Engineer: What surface does the nanobody cover on this RelE/ParE family toxin, from a type II toxin-antitoxin system of a Marinimicrobia bacterium?

Target: MSRKKGDREKQIEDSKMRWLTRYTDWAVKRLRFDEFDEASANEFLLKVKAEILKRFPGREKEYFLIYHRRFARILLKRGIIIELYDSNAIN

Starting nanobody, numbered sequentially: QVQLQESGGGLVQAGGSLRLSCAKSGRDFYPALVGWFRQAPGKEREFVAAIYLLVGSTNYADSVKGRFTILRDKGMNTAYLQMNSLEPEDTAVYYCAAGEGNRRAEEYYEFWGQGTQVTVSS

Computed backbone of the complex, before any changes:
């Protein structure tokens, strides 16, 4: 009983991690190749943040350090400036 | 720019334990993924373990599951590989790697350490 429950929990966790990888890969491609101005880039980043934090609640700091800063750097290479401030303020 | 440094390797008897460390240096860089790989003499490098820094979720190769544990510090600057119940077959150079995505394949890791030797005698 407990062994089967542990396997199901791991399967759910693995599925969430696969989703995260695919979603962030998709987001990086959009950030690199789609047309953006500052407003539309901010809108996209808010949507990405909301989708990730919906699935991983309470991880705002980790999201900011790992993903937000990475996304902002990608846009900066394209000449699109995104404010680097606490993601909780954007919510 | 970003450098990874492994430490904690050495010689240990079968059944023993070792703890490897992977410290990152350089500018503030927080990868999505930290992994450990190993390469035994005459073999291709293989995946050992990975940790997703967003939530601390882990993934292990079947050959080490239940014996090895990947850990991170709270500041996400150091990752560890706790290796218990070591077997001679665990003898290899162990590499720390950091990158993006949730994958076992080496192509998703941008930064690599130089490796640390682990030798398990029978």
């Amino acid at each position: 009983m407990s062994r089967k429950k542990g396997d199901r929990e791991k399967q759910i966790e693995d599925s969430k991690m696969r989703w995260l990888t695919r979603y962030t890969d998709w987001a990086v491609k959009r950030l690199r190749f789609d047309e953006f101005d500052e407003a539309s880039a901010n809108e996209f980043l808010l949507k990405v943040k909301a989708e990730i934090l919906k699935r991983f609640p309470g991880r705002e700091k980790e999201y900011f350090l790992i993903y937000h800063r990475r996304f902002a750097r990608i846009l900066l290479k394209r000449g699109i400036i995104i404010e680097l401030y606490d993601s909780n303020a954007i919510n | 720019q970003v450098q990874l440094q492994e430490s904690g390797g050495g010689l240990v008897q079968a059944g023993g334990s070792l703890r490897l460390s992977c410290a990152k240096s350089g500018r503030d860089f927080y990868p999505a993924l930290v992994g450990w790989f190993r390469q035994a003499p005459g073999k291709e490098r293989e995946f050992v373990a990975a940790i997703y820094l967003l939530v601390g979720s882990t993934n292990y190769a079947d050959s080490v599951k239940g014996r090895f544990t990947i850990l991170r510090d709270k500041g996400m600057n150091t990752a560890y590989l706790q290796m218990n119940s070591l077997e001679p077959e665990d003898t290899a150079v162990y590499y720390c790697a950091a990158g993006e995505g949730n994958r076992r394949a080496e192509e998703y890791y941008e930064f690599w350490g130089q490796g640390t030797q682990v030798t398990v005698s029978s």

Analyst: A mostly helical face, where target Met17, Leu20, Phe56, Ile66 and Tyr67 lie among charged residues. All structures and outcomes here are computed, with no experimental testing. Each mutant alters the template, the best binder so far.

Engineer: What about isoleucine in place of Tyr30, glutamine in place of Leu53 and asparagine in place of Val55?

Analyst: The modelled interaction gets stronger, making this the template. In CDR1, Ile30 still meets target Leu65 and Ile66. In CDR2, Gln53 settles against target Ile66, while Asn55 loses target Arg59. No mutation can be credited individually.

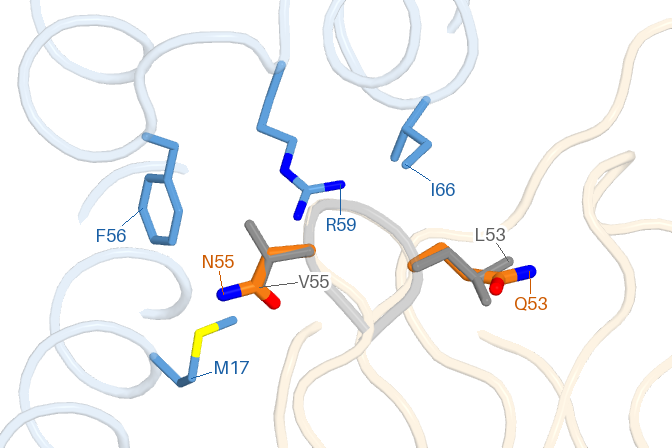
Mutations to Asn55 and Gln53 (old side chains gray, new orange), with target Met17, Phe56, Arg59 and Ile66 (blue). In every panel, a dashed line is a polar contact in that particular model; a bond that most other predictions lack is treated as absent in the text.

Engineer: Isoleucine in place of Asn55, and valine in place of Ser57?

Analyst: This is expected to be a weaker binder. Valine lacks the hydroxyl that hydrogen-bonded to target Glu13, a plausible cost.

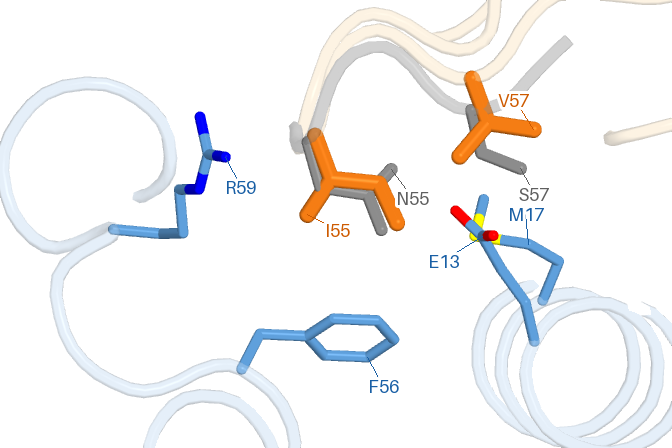
Mutations to Ile55 and Val57, with target Glu13, Met17 and Phe56.

Engineer: Isoleucine in place of Leu54, and glutamate in place of Asn102?

Analyst: The pair is predicted to be helpful and carries forward. Ile54 trades target Tyr67 for Arg59, and binder Asn55 gains a hydrogen bond to target Glu13. In CDR3, position 102 loses its backbone hydrogen bond to target Thr21, so the contacts give no clear explanation.

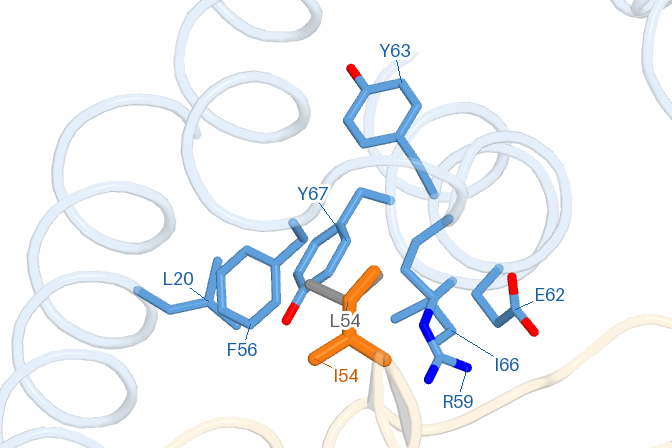
Mutation to Ile54, with target Leu20, Phe56, Arg59 and Tyr67.

Engineer: Asparagine in place of Asp28, and tyrosine in place of Ile30?

Analyst: They are predicted to be harmless, without gain, so the template stays. A hydrogen bond to target Arg69 replaces position 28's salt bridge to target Arg73, while Tyr30 covers the same residues as isoleucine.

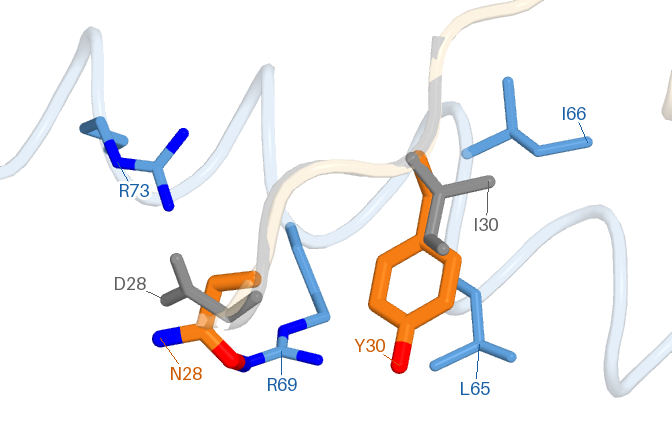
Mutations to Tyr30 and Asn28, with target Leu65, Ile66, Arg69 and Arg73.

Engineer: Phenylalanine in place of Ile54, and valine in place of Asn55?

Analyst: The modelled interaction gets much weaker. The ring reaches more target residues, but binder positions 55 and 57 lose their hydrogen bonds to target Glu13. Its bulk may displace the loop.

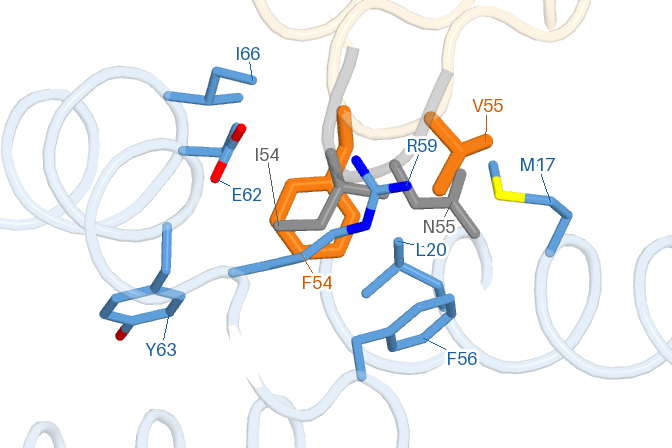
Mutations to Phe54 and Val55, with target Met17, Leu20 and Phe56.

Engineer: Aspartate in place of Pro31, and tyrosine in place of Gly101?

Analyst: A much weaker binder is expected. Both positions only graze the target, before and after, yet binder Ile54 loses target Arg59 and Tyr63. Proline and glycine may maintain the loops' shapes.

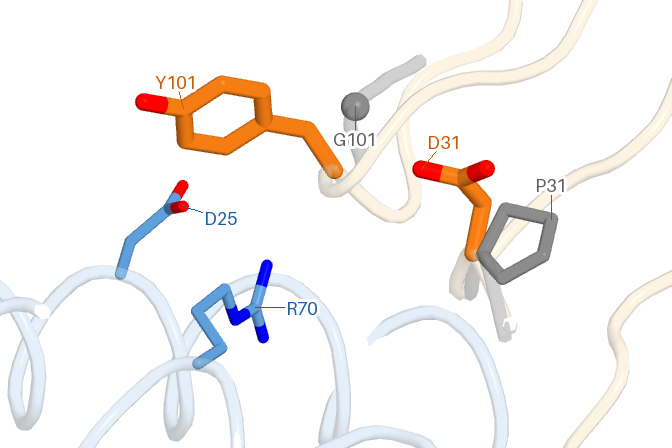
Mutations to Tyr101 and Asp31, with target Asp25 and Arg70, the old binder overlaid on the new pose.

Engineer: Leucine in place of Gln53, and valine in place of Asn55?

Analyst: Together these reversions are predicted to be harmful. Position 53 loosens against target Ile66, and position 55 gives up its hydrogen bond to target Glu13. New bonds elsewhere apparently don't compensate.

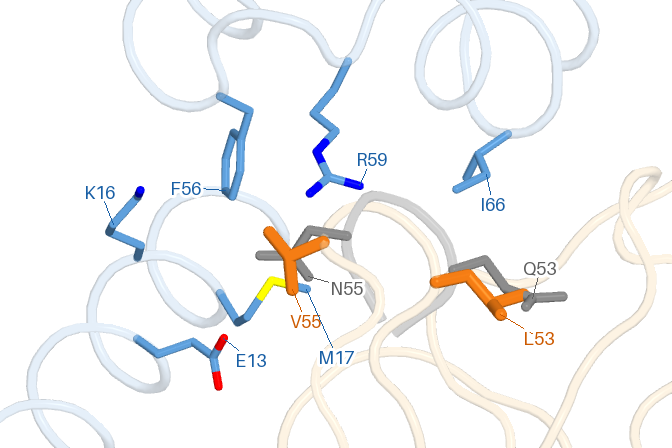
Mutations to Val55 and Leu53, with target Glu13, Phe56 and Ile66.

Engineer: Tyrosine in place of Ile30, leucine in place of Ile54 and valine in place of Asn55?

Analyst: The modelled interaction weakens. Packing expands, but position 55's hydrogen bond to target Glu13 disappears, as does binder Arg103's salt bridge to target Asp14. Those polar losses may dominate.

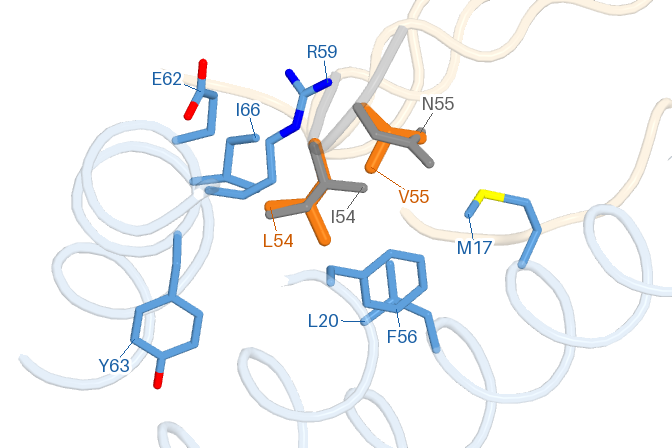
Mutations to Leu54 and Val55, with target Met17, Leu20 and Phe56.

Engineer: Serine in place of Asp28, and aspartate in place of Asn55?

Analyst: This mutant is expected to bind more weakly. Ser28 loses the salt bridge to target Arg73, and Asp55 puts negative charge beside target Glu13, probably repelling it.

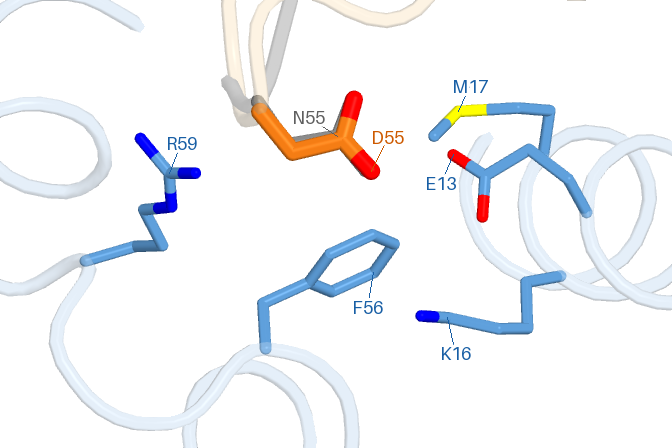
Mutation to Asp55, with target Glu13, Phe56 and Arg59.

Engineer: Phenylalanine in place of Ile30, lysine in place of Ala32 and lysine in place of Asn59?

Analyst: The combination is predicted to be harmful. Lys59 forms a salt bridge with target Asp14 and Lys32 reaches target Arg70, but binder Ile54 changes partners, suggesting a disturbed fit.

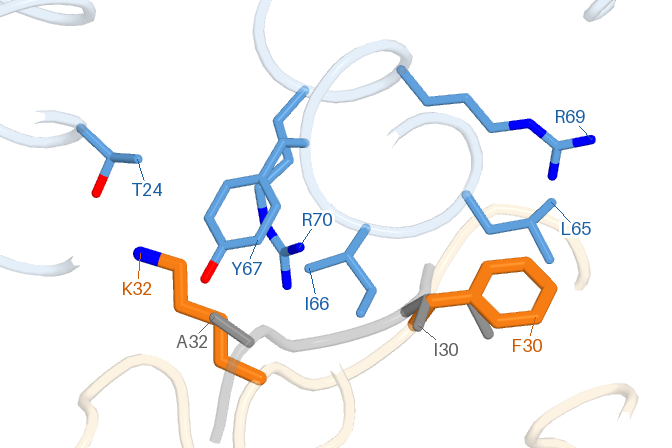
Mutations to Phe30 and Lys32, with target Leu65, Ile66, Tyr67 and Arg70.

Engineer: Valine in place of Ala32, and asparagine in place of Tyr52?

Analyst: Predicted binding is far weaker, and the binder cannot be placed reliably. In the template, Ala32 meets target Tyr67 and Tyr52 meets target Met17; crowding the first or uncovering the second might be responsible.

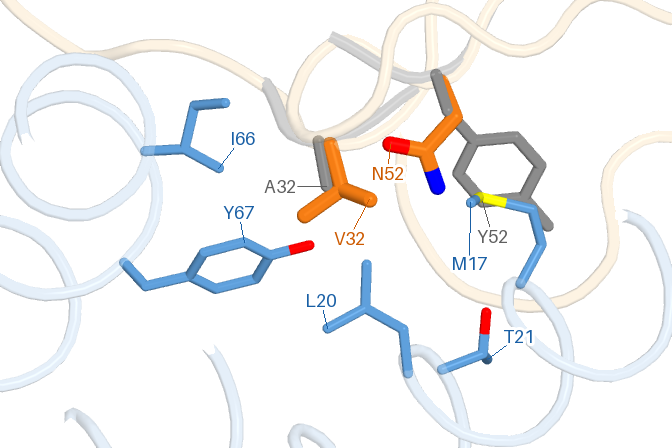
Mutations to Val32 and Asn52, overlaid on the template's pose, with target Met17 and Tyr67.

Engineer: Leucine in place of Ile54, and serine in place of Gly99?

Analyst: This is expected to be a stronger binder and becomes the template. Leu54 regains target Tyr67 while leaving Arg59 and Tyr63. Ser99 makes no lasting contact but may reposition binder Glu100, whose salt bridge moves from target Arg70 to Arg73 as it gains a backbone hydrogen bond to Arg70.

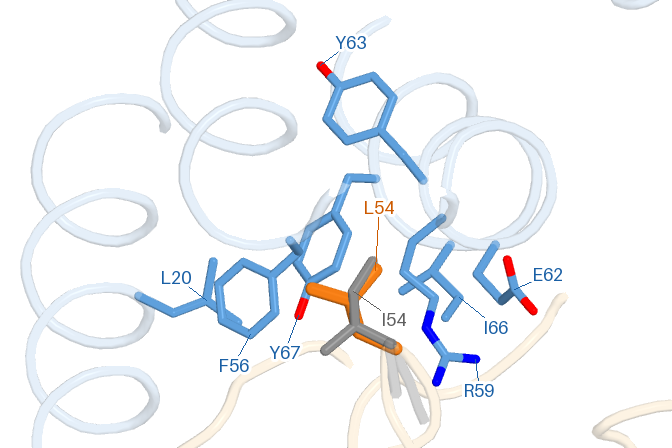
Mutation to Leu54, with target Leu20, Phe56, Glu62 and Tyr67.

Engineer: Isoleucine in place of Ala32, and glutamine in place of Glu100?

Analyst: They are predicted to be very harmful. Neutral Gln100 keeps the backbone bond but loses the salt bridge to target Arg73. Ile32 adds contact with target Ile66 and Arg70, possibly crowding them.

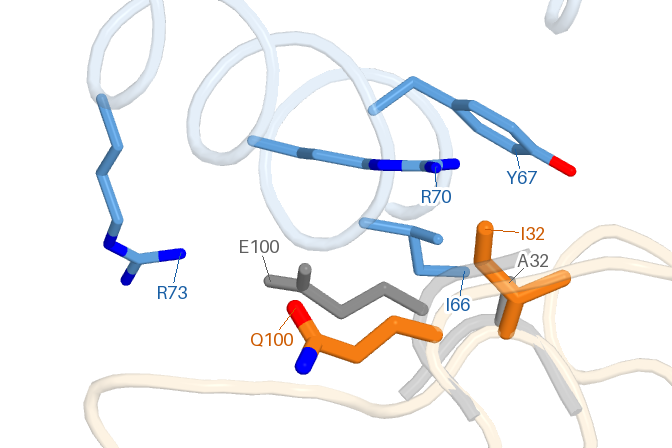
Mutations to Ile32 and Gln100, with target Ile66, Tyr67, Arg70 and Arg73.

Engineer: Asparagine in place of Tyr52, methionine in place of Leu54 and phenylalanine in place of Ser57?

Analyst: The modelled interaction gets far weaker. Met54 touches more residues, but Phe57 cannot keep serine's hydrogen bond to target Glu13, and Asn52 probably offers target Met17 less surface.

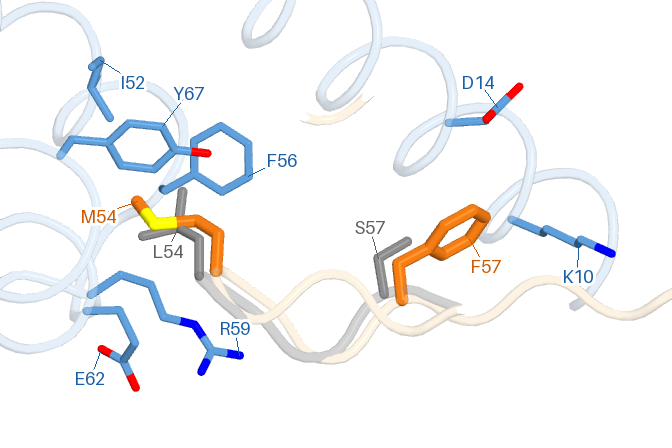
Mutations to Met54 and Phe57, with target Lys10, Asp14, Phe56 and Tyr67.

Engineer: Serine in place of Leu54, valine in place of Gly101 and lysine in place of Arg103?

Analyst: A far weaker binder is expected, with no dependable placement. Small, polar serine would poorly replace leucine against target Leu20 and Phe56, though either CDR3 mutation could contribute.

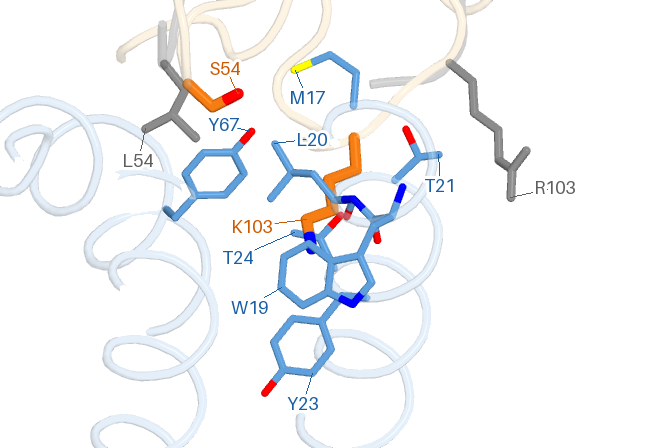
Mutations to Ser54 and Lys103, overlaid on the template's pose, with target Leu20, Thr21 and Tyr67.

Engineer: Valine in place of Gln53, and tyrosine in place of Arg103?

Analyst: Predicted binding is essentially unchanged, and the template stays. Val53 still meets target Ile66. Tyr103 lies against target Thr21 and Asp25, perhaps offsetting the lost salt bridge to Asp25.

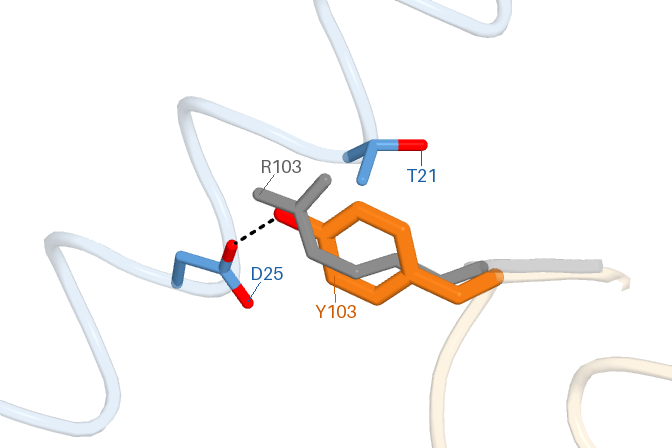
Mutation to Tyr103, with target Thr21 and Asp25.

Engineer: Methionine in place of Phe29, aspartate in place of Thr58 and phenylalanine in place of Glu100?

Analyst: This set is predicted to be very harmful. Met29 gains packing against target Arg69 and Arg73, but the binder shifts. Losing position 58's backbone bond to target Lys10 and position 100's salt bridge may both matter.

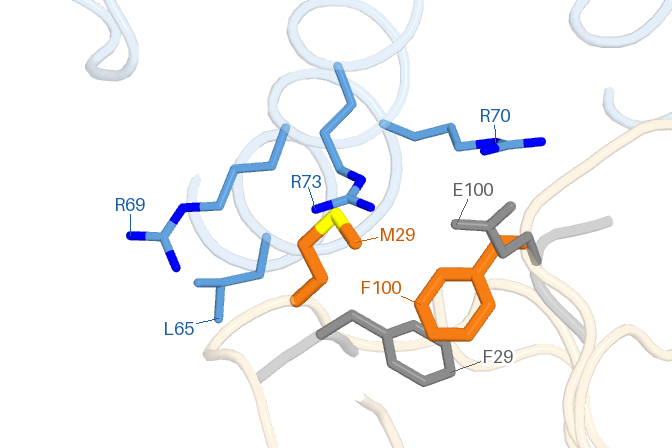
Mutations to Phe100 and Met29, with target Arg69, Arg70 and Arg73.

Engineer: Isoleucine in place of Leu54, and serine in place of Glu102?

Analyst: The modelled interaction weakens sharply, leaving the pose uncertain. In this template, Glu102 hydrogen-bonds to target Thr24 and Tyr67 and rests against Leu20 and Thr21. Since Ile54 was tolerated earlier, serine's shorter reach is the likelier cause.

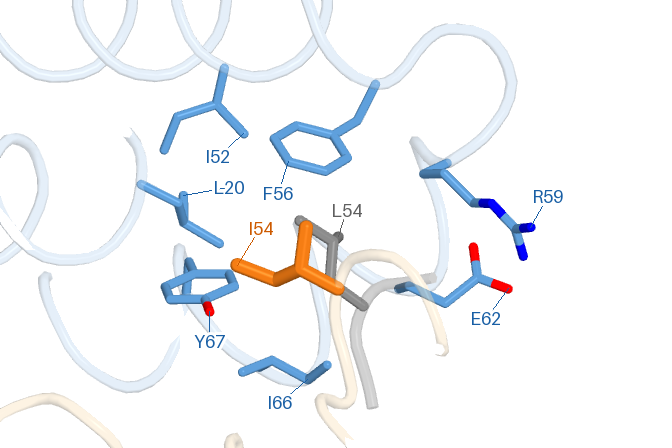
Mutation to Ile54, overlaid on the template's pose, with target Leu20, Phe56 and Tyr67.

Engineer: Which design is best overall?

Analyst: The template carrying Ile30, Gln53, Asn55, Ser99 and Glu102. It is expected to bind far more strongly than the start, and its interface is confidently modelled.

Final sequence: QVQLQESGGGLVQAGGSLRLSCAKSGRDFIPALVGWFRQAPGKEREFVAAIYQLNGSTNYADSVKGRFTILRDKGMNTAYLQMNSLEPEDTAVYYCAASEGERRAEEYYEFWGQGTQVTVSS

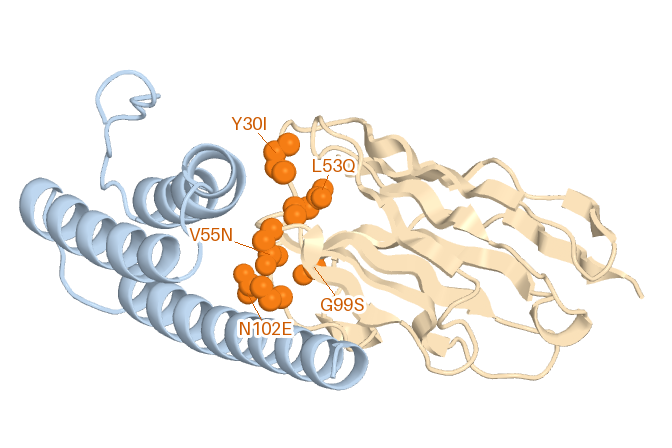
The final complex, target pale blue and binder pale orange, with side chains differing from the start as orange spheres.

Engineer: What does this target want from a binder?

Analyst: Mutations always came in groups, so individual preferences are inferred. The predictions favor leucine or isoleucine at binder position 54, against target Leu20 and Phe56, and Ile30 against target Leu65 and Ile66. They favor binder Tyr52 over target Met17, with small, neutral, polar Asn55 and Ser57 near target Glu13. In CDR3, they favor Glu100 facing target Arg70 and Arg73, and Glu102 reaching target Thr24 and Tyr67.

Binder positions 30, 53 and 103 allow some variety. The predictions discourage enlarging binder Ala32 or Gly101, putting an aromatic or small polar residue at 54, making 55 acidic or hydrophobic, and removing the charge at 100.